The target is an RrF2 family transcriptional regulator from Gammaproteobacteria.

Target sequence: MNSLINISEGTSLAIHGLGLLAQQAPQRLSVKAAAQRLSASEAHLAKVFGKLQKQGWVNSTRGPAGGFSLSVSPDELTFLDVYELFQEKIHMNACPLGRSCCPFDDCMFDGRIHKLNLEVYNTLKNTTITDLNSADKERR

Starting binder sequence: SGEEILDAIFDLHMGGRTEEAFEILEKVEESELDDLDDWQVIMMKALLREIREKYPSEKINELIDYLN

Backbone model:
Amino acid sequence: MNSLINISEGTSLAIHGLGLLAQQAPQRLSVKAAAQRLSASEAHLAKVFGKLQKQGWVNSTRGPAGGFSLSVSPDELTFLDVYELFQEKIHMNACPLGRSCCPFDDCMFDGRIHKLNLEVYNTLKNTTITDLNSADKERR
Amino acid sequence: SGEEILDAIFDLHMGGRTEEAFEILEKVEESELDDLDDWQVIMMKALLREIREKYPSEKINELIDYLN
Repeated sequence: MNSLINISEGTSLAIHGLGLLAQQAPQRLSVKAAAQRLSASEAHLAKVFGKLQKQGWVNSTRGPAGGFSLSVSPDELTFLDVYELFQEKIHMNACPLGRSCCPFDDCMFDGRIHKLNLEVYNTLKNTTITDLNSADKERR
Repeated sequence: SGEEILDAIFDLHMGGRTEEAFEILEKVEESELDDLDDWQVIMMKALLREIREKYPSEKINELIDYLN
């Protein structure tokens, strides 16, 4: 679904990949298995996991028993953390239209867009990888 | 460098320009991949397998074998 919040495929793969790792913990998950479960390119997911490893959020082991596992608690890793790793850091502008100087006396939005942006930002900041995992199978 | 080759091949293939990625791979010397770390080897092998599905090549087989 297209929305006002732009989530890249890389960010989406990272979030869901981290969710799978949390679900399988402490068992490791191979890139191939994760790609199959996500219906994603194995090469793309490998790149995503590589970036997560560089950040120190996952670790990898080669070999037949190899794969990826989490290096950090999924309770402490937020949607915002992953978003800002794969996309740009979010900067909150006073003017939602991006102007640094406004020639009008009053803003037509009266701060409402800024308040909505803060609510979205705080939601992303407070949503963890643990929240992604279902505790109930019927939630499908 | 191996990393530059890896990045170029990934960008071309993911961008739908797999034939161009294949053409570069046909010119790669195996020793140019020696600086790849373990993680980059995993990624490169996955790319090679995906490109090989569309462009079967003995060169790609040799590169995969070299990275094993």

Every structure and every effect on binding described here comes from computational prediction, and none has been measured.

What does F10→Y do in the binder's first helix, where the phenylalanine rests against target H44 and K47? The mutation is predicted to be beneficial, and this candidate becomes the parent sequence. Tyrosine lies against target A43 and K47, while binder D38, W39 and V41 gain contacts with target T61, S60 and R62, respectively. Some packing by binder W39 and A46 is lost. The added hydroxyl may suit this partly polar surface and shift how the binder sits.

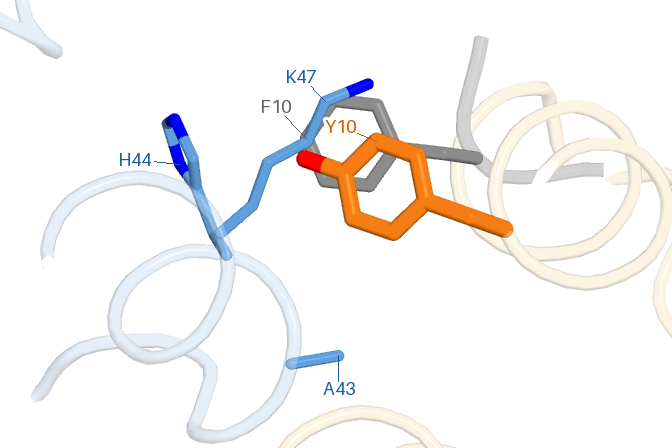
F10→Y beside target A43, H44 and K47, with the old side chain in gray, the new one in orange and target residues in blue. Dashes in these pictures mark polar contacts in a single prediction; the text follows the consensus of the predictions, so the two can differ.

Binder D38, in the fourth helix, lies against target T61 and R62. How does D38→Q fare? It is predicted to be strongly deleterious, and the binder can no longer be placed reliably. Glutamine is longer and uncharged, so it probably makes a poorer partner for the arginine.

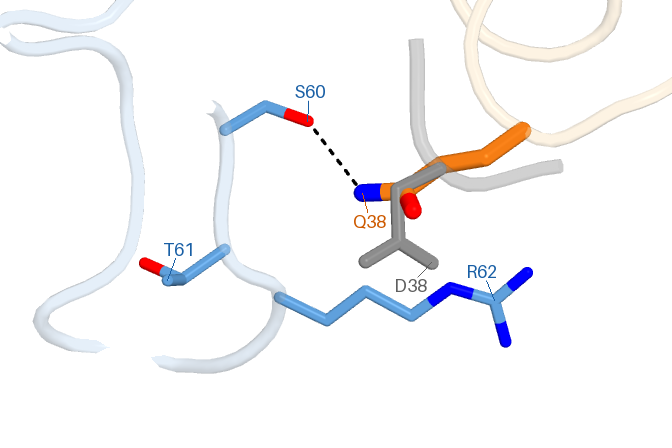
D38→Q with target S60, T61 and R62.

What happens with L33→F, at a position in the binder's third helix that makes no consistent contact with the target? The prediction is beneficial, and the mutation joins the parent sequence. Phenylalanine also stays off the target, although binder A46 regains contact with target A43. Any benefit is presumably indirect, perhaps through packing within the binder.

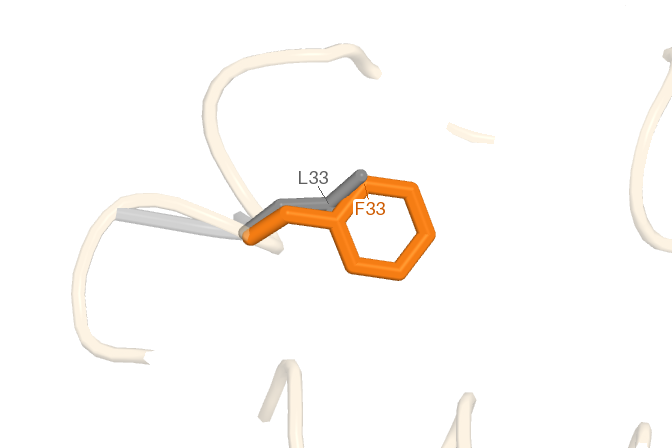
L33→F, with no target residue near enough to be drawn.

In the fourth helix, binder E50 hydrogen-bonds to target S41 and the backbone of E42 and A43. What is the effect of E50→N? A strongly deleterious effect is predicted, with no dependable bound arrangement. Asparagine may be too short to reach those partners while still bringing a polar group that needs satisfying, but the cause is uncertain.

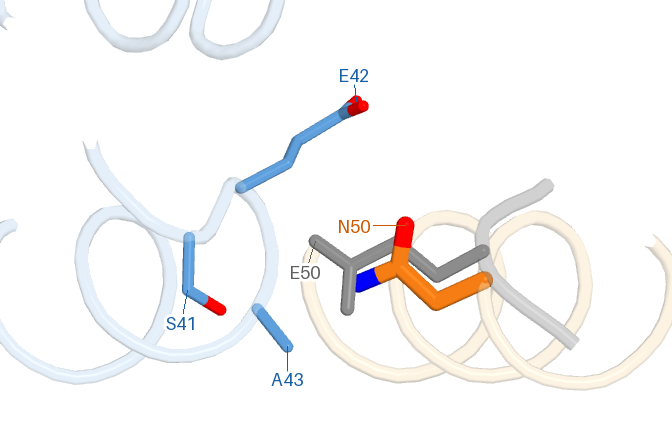
E50→N with target S41, E42 and A43.

Binder A46, also in the fourth helix, sits against target E42 and A43. How does the complex respond to A46→E? The mutation is predicted to be highly deleterious, leaving the binder's position unresolved. Glutamate probably crowds a spot that fits a methyl group, and its charge may also repel target E42.

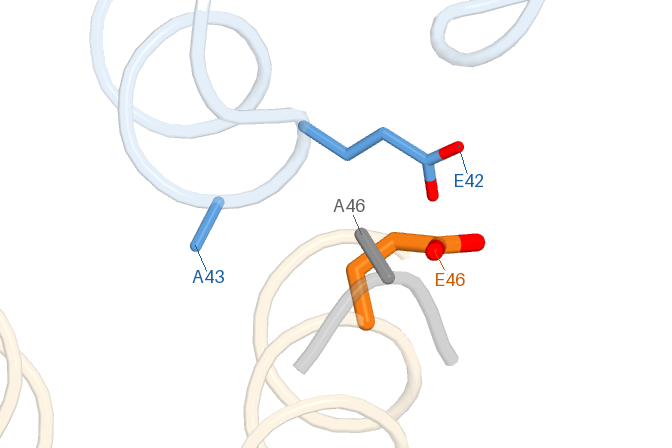
A46→E with target E42 and A43.

What about L36→K, in a binder loop whose backbone hydrogen-bonds to target R62 at this position? This candidate is predicted to be neutral, so the parent sequence keeps leucine. The hydrogen bond persists, and binder W39 adds a contact with target K54. A bond made by the backbone plausibly depends little on the side chain.

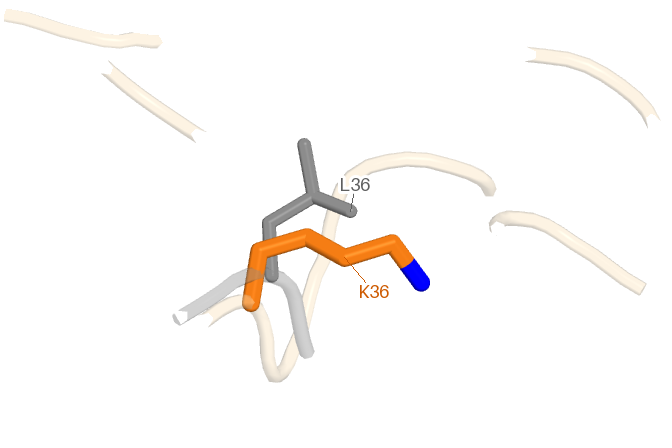
L36→K, with no target residue near enough to be drawn.

Binder M43 extends from the fourth helix to target A46 and K47. What follows from M43→Q? It is predicted to be severely deleterious. Glutamine touches the same residues, and binder M14 and E50 gain some packing, but binder L36, D38 and W39 lose contacts along target S60 to R62. A polar amide is probably costly to bury against an alanine and the hydrocarbon part of a lysine.

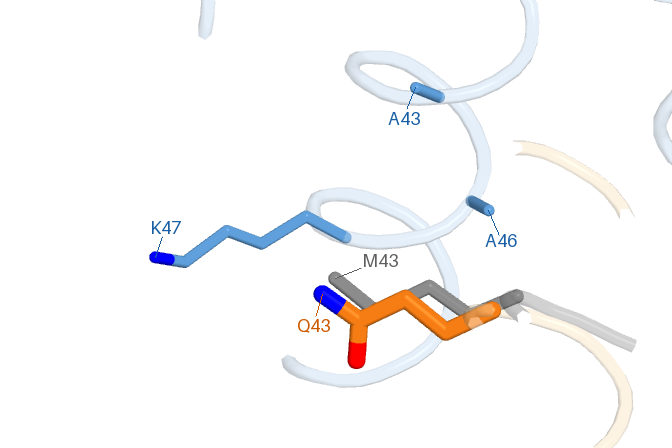
M43→Q with target A43, A46 and K47.

Binder W39, in the fourth helix, covers target G50, Q53 and F68, and its backbone hydrogen-bonds to S60. How does W39→N compare with the parent sequence? It is predicted to be deleterious. Asparagine only grazes those residues. Target R62 loses its hydrogen bond to binder L36 and its salt bridge to D38, gaining a bond to the backbone of binder L67. The small amide likely cannot fill the space over the target's glycine as the broad indole does.

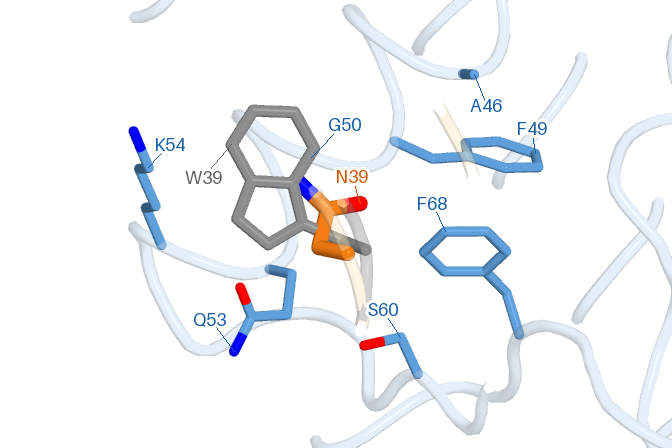
W39→N with target residues including G50, Q53, S60 and F68.

What does A46→L do where the binder's alanine meets target E42 and A43? The predicted effect is strongly deleterious, and no trustworthy complex emerges. Leucine carries no charge, so its sharing glutamate's fate suggests that bulk alone is enough to disrupt this site.

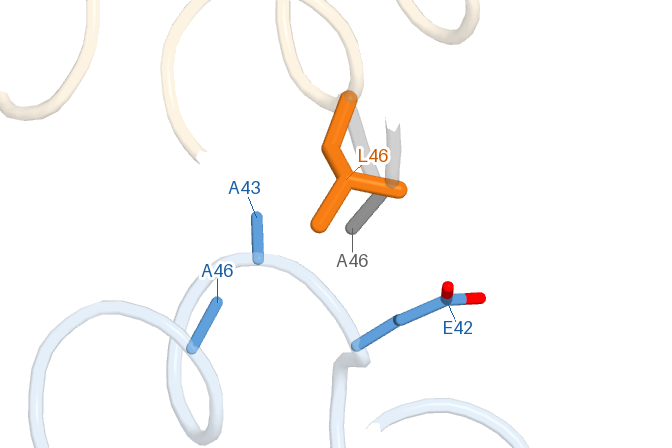
A46→L with target E42, A43 and A46.

In the current parent sequence, Y10 lies against target A43, H44 and K47. What is expected of Y10→A? This mutation is predicted to be highly deleterious, and the model cannot settle on a placement for the binder. Removing the ring probably takes away much of the first helix's support on the target.

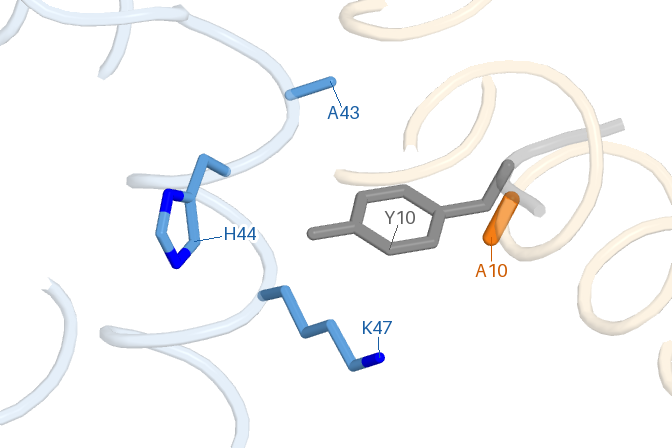
Y10→A with target A43, H44 and K47.

And Y10→F, which removes only the hydroxyl from the ring that touches target A43, H44 and K47? The reversal is predicted to be deleterious. Phenylalanine keeps H44 and K47 but loses A43. Binder W39 picks up target V31, while binder L36, D38 and W39 give up contacts along target S60 to R62. The hydroxyl seems to help seat the whole binder, although no hydrogen bond is identified for it.

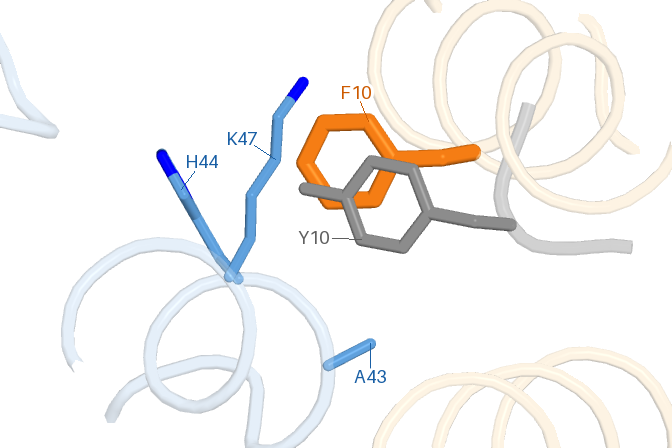
Y10→F with target A43, H44 and K47.

How does M43→L affect a binder position where methionine contacts target A46 and K47? It is predicted to be strongly beneficial and is carried into the parent sequence. Leucine settles against target A43 and A46, no longer touching K47, and binder W39 gains target K54. A branched, less flexible hydrophobic side chain probably fits these small alanines more snugly, consistent with the poor prediction for polar glutamine.

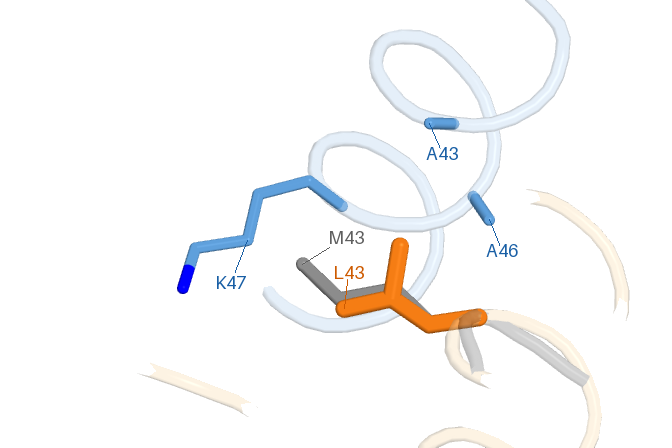
M43→L with target A43, A46 and K47.

Binder Y10 now rests on target A43 and K47. What comes of Y10→R? The prediction is severely deleterious, with no reliable docking. Arginine lacks the aromatic ring and brings a positive charge near target K47, and either could be responsible.

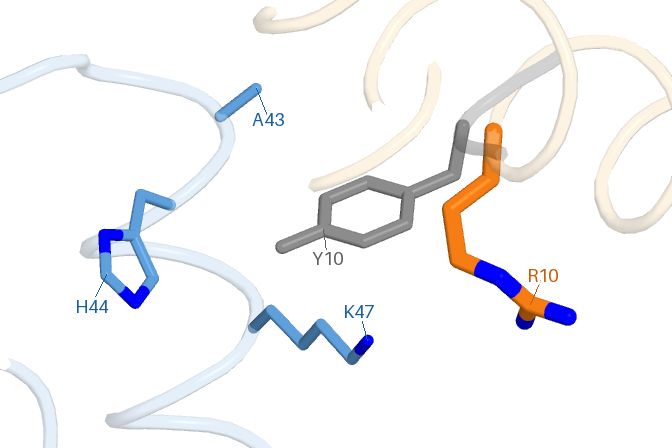
Y10→R with target A43, H44 and K47.

How does A46→M fare at the binder's contact with target E42 and A43? It is predicted to be strongly deleterious, and the binding geometry becomes uncertain. Even a flexible side chain appears not to fit. Together with glutamate and leucine, methionine suggests that the fourth helix must approach the target very closely here.

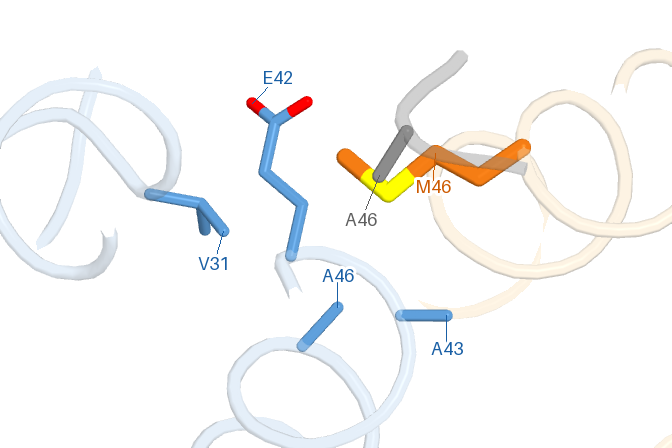
A46→M with target V31, E42, A43 and A46.

Binder D38 now touches target S60, T61 and R62 and forms a salt bridge with the arginine. What does D38→E do? A highly deleterious effect is predicted. Glutamate touches the same residues but exchanges the salt bridge for a hydrogen bond to the backbone of R62, and binder L67 replaces L36 as a partner of that arginine. Charge alone appears insufficient, since one extra methylene probably misplaces the carboxylate.

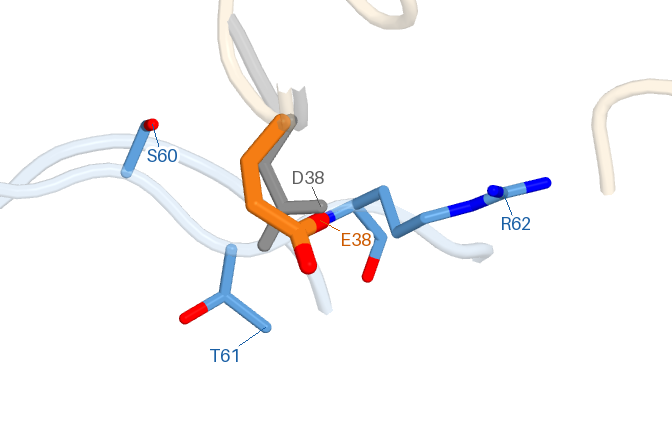
D38→E with target S60, T61 and R62.

What is the result of E50→F, given that the binder's glutamate hydrogen-bonds to target S41 and the backbone of E42 and A43? The candidate is predicted to be neutral and is not adopted. Phenylalanine makes no lasting target contact, and binder A46 loses target A43. The glutamate's bonds therefore seem dispensable in this parent sequence. The contacts do not explain why asparagine fared so much worse, though it was tried before M43→L and generally favors helices less.

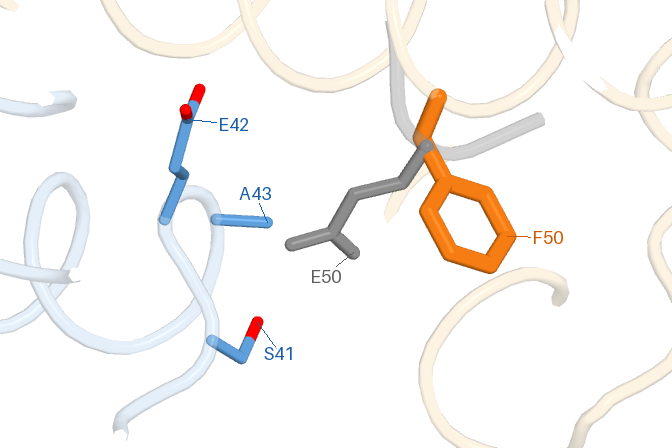
E50→F with target S41, E42 and A43.

With L43 in the binder, what does D38→Q do to the aspartate's contacts with target S60, T61 and R62? Once more it is predicted to be strongly deleterious. Glutamine touches only R62, without a salt bridge. The backbone hydrogen bonds from binder L36 and W39 disappear, as does W39's contact with target F68. Aspartate's short reach and negative charge likely help hold this whole region in place.

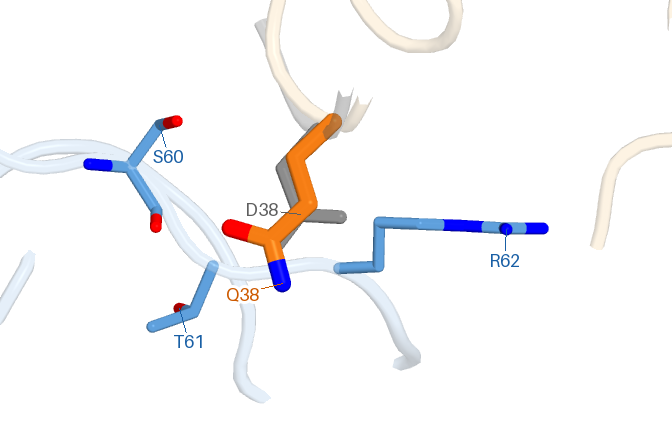
D38→Q in the L43 binder, with target S60, T61 and R62.

Binder M14, in the first helix, leans on target H44. How does M14→Y turn out? It is predicted to be highly deleterious. Tyrosine hydrogen-bonds to target S41 and touches A43, but leaves H44. The rigid ring may fit less well than methionine, although the contacts alone do not account for so large an effect.

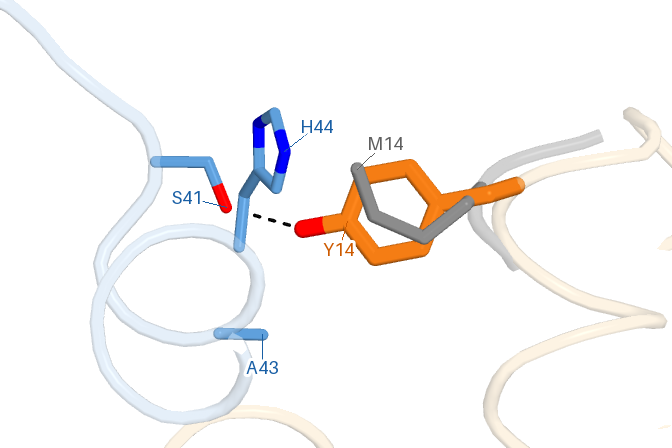
M14→Y with target S41, A43 and H44.

The best design overall carries F10→Y/L33→F/M43→L. It has a confidently modelled interface and is predicted to bind much better than the starting binder.

Final binder sequence: SGEEILDAIYDLHMGGRTEEAFEILEKVEESEFDDLDDWQVILMKALLREIREKYPSEKINELIDYLN

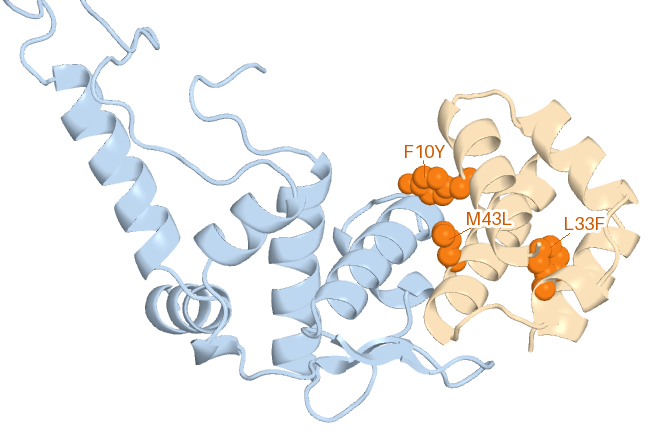
The final complex, with the target in pale blue, the binder in pale orange and the side chains that differ from the start as orange spheres.

Against this target, the predictions favor a binder whose fourth helix fits closely to target E42, A43 and A46, using a tiny alanine at binder position 46 and a hydrophobic leucine at 43. They also favor aspartate at 38 to pair with target R62, and tryptophan at 39 to cover target G50, Q53, K54 and F68. In the first helix, tyrosine is preferred at 10, against target A43 and K47, and methionine at 14, against target H44. Phenylalanine at 33 appears to help indirectly. Binder I42, L47 and R49 add modelled contacts, including R49's salt bridge to target E42, but their importance is untested.

Lysine at binder position 36 and phenylalanine at 50 are predicted to be tolerated. The predictions argue against larger side chains at 46, longer ones at 38 whether charged or not, a polar amide at 39 or 43, loss of the ring or hydroxyl at 10, tyrosine at 14 and asparagine at 50.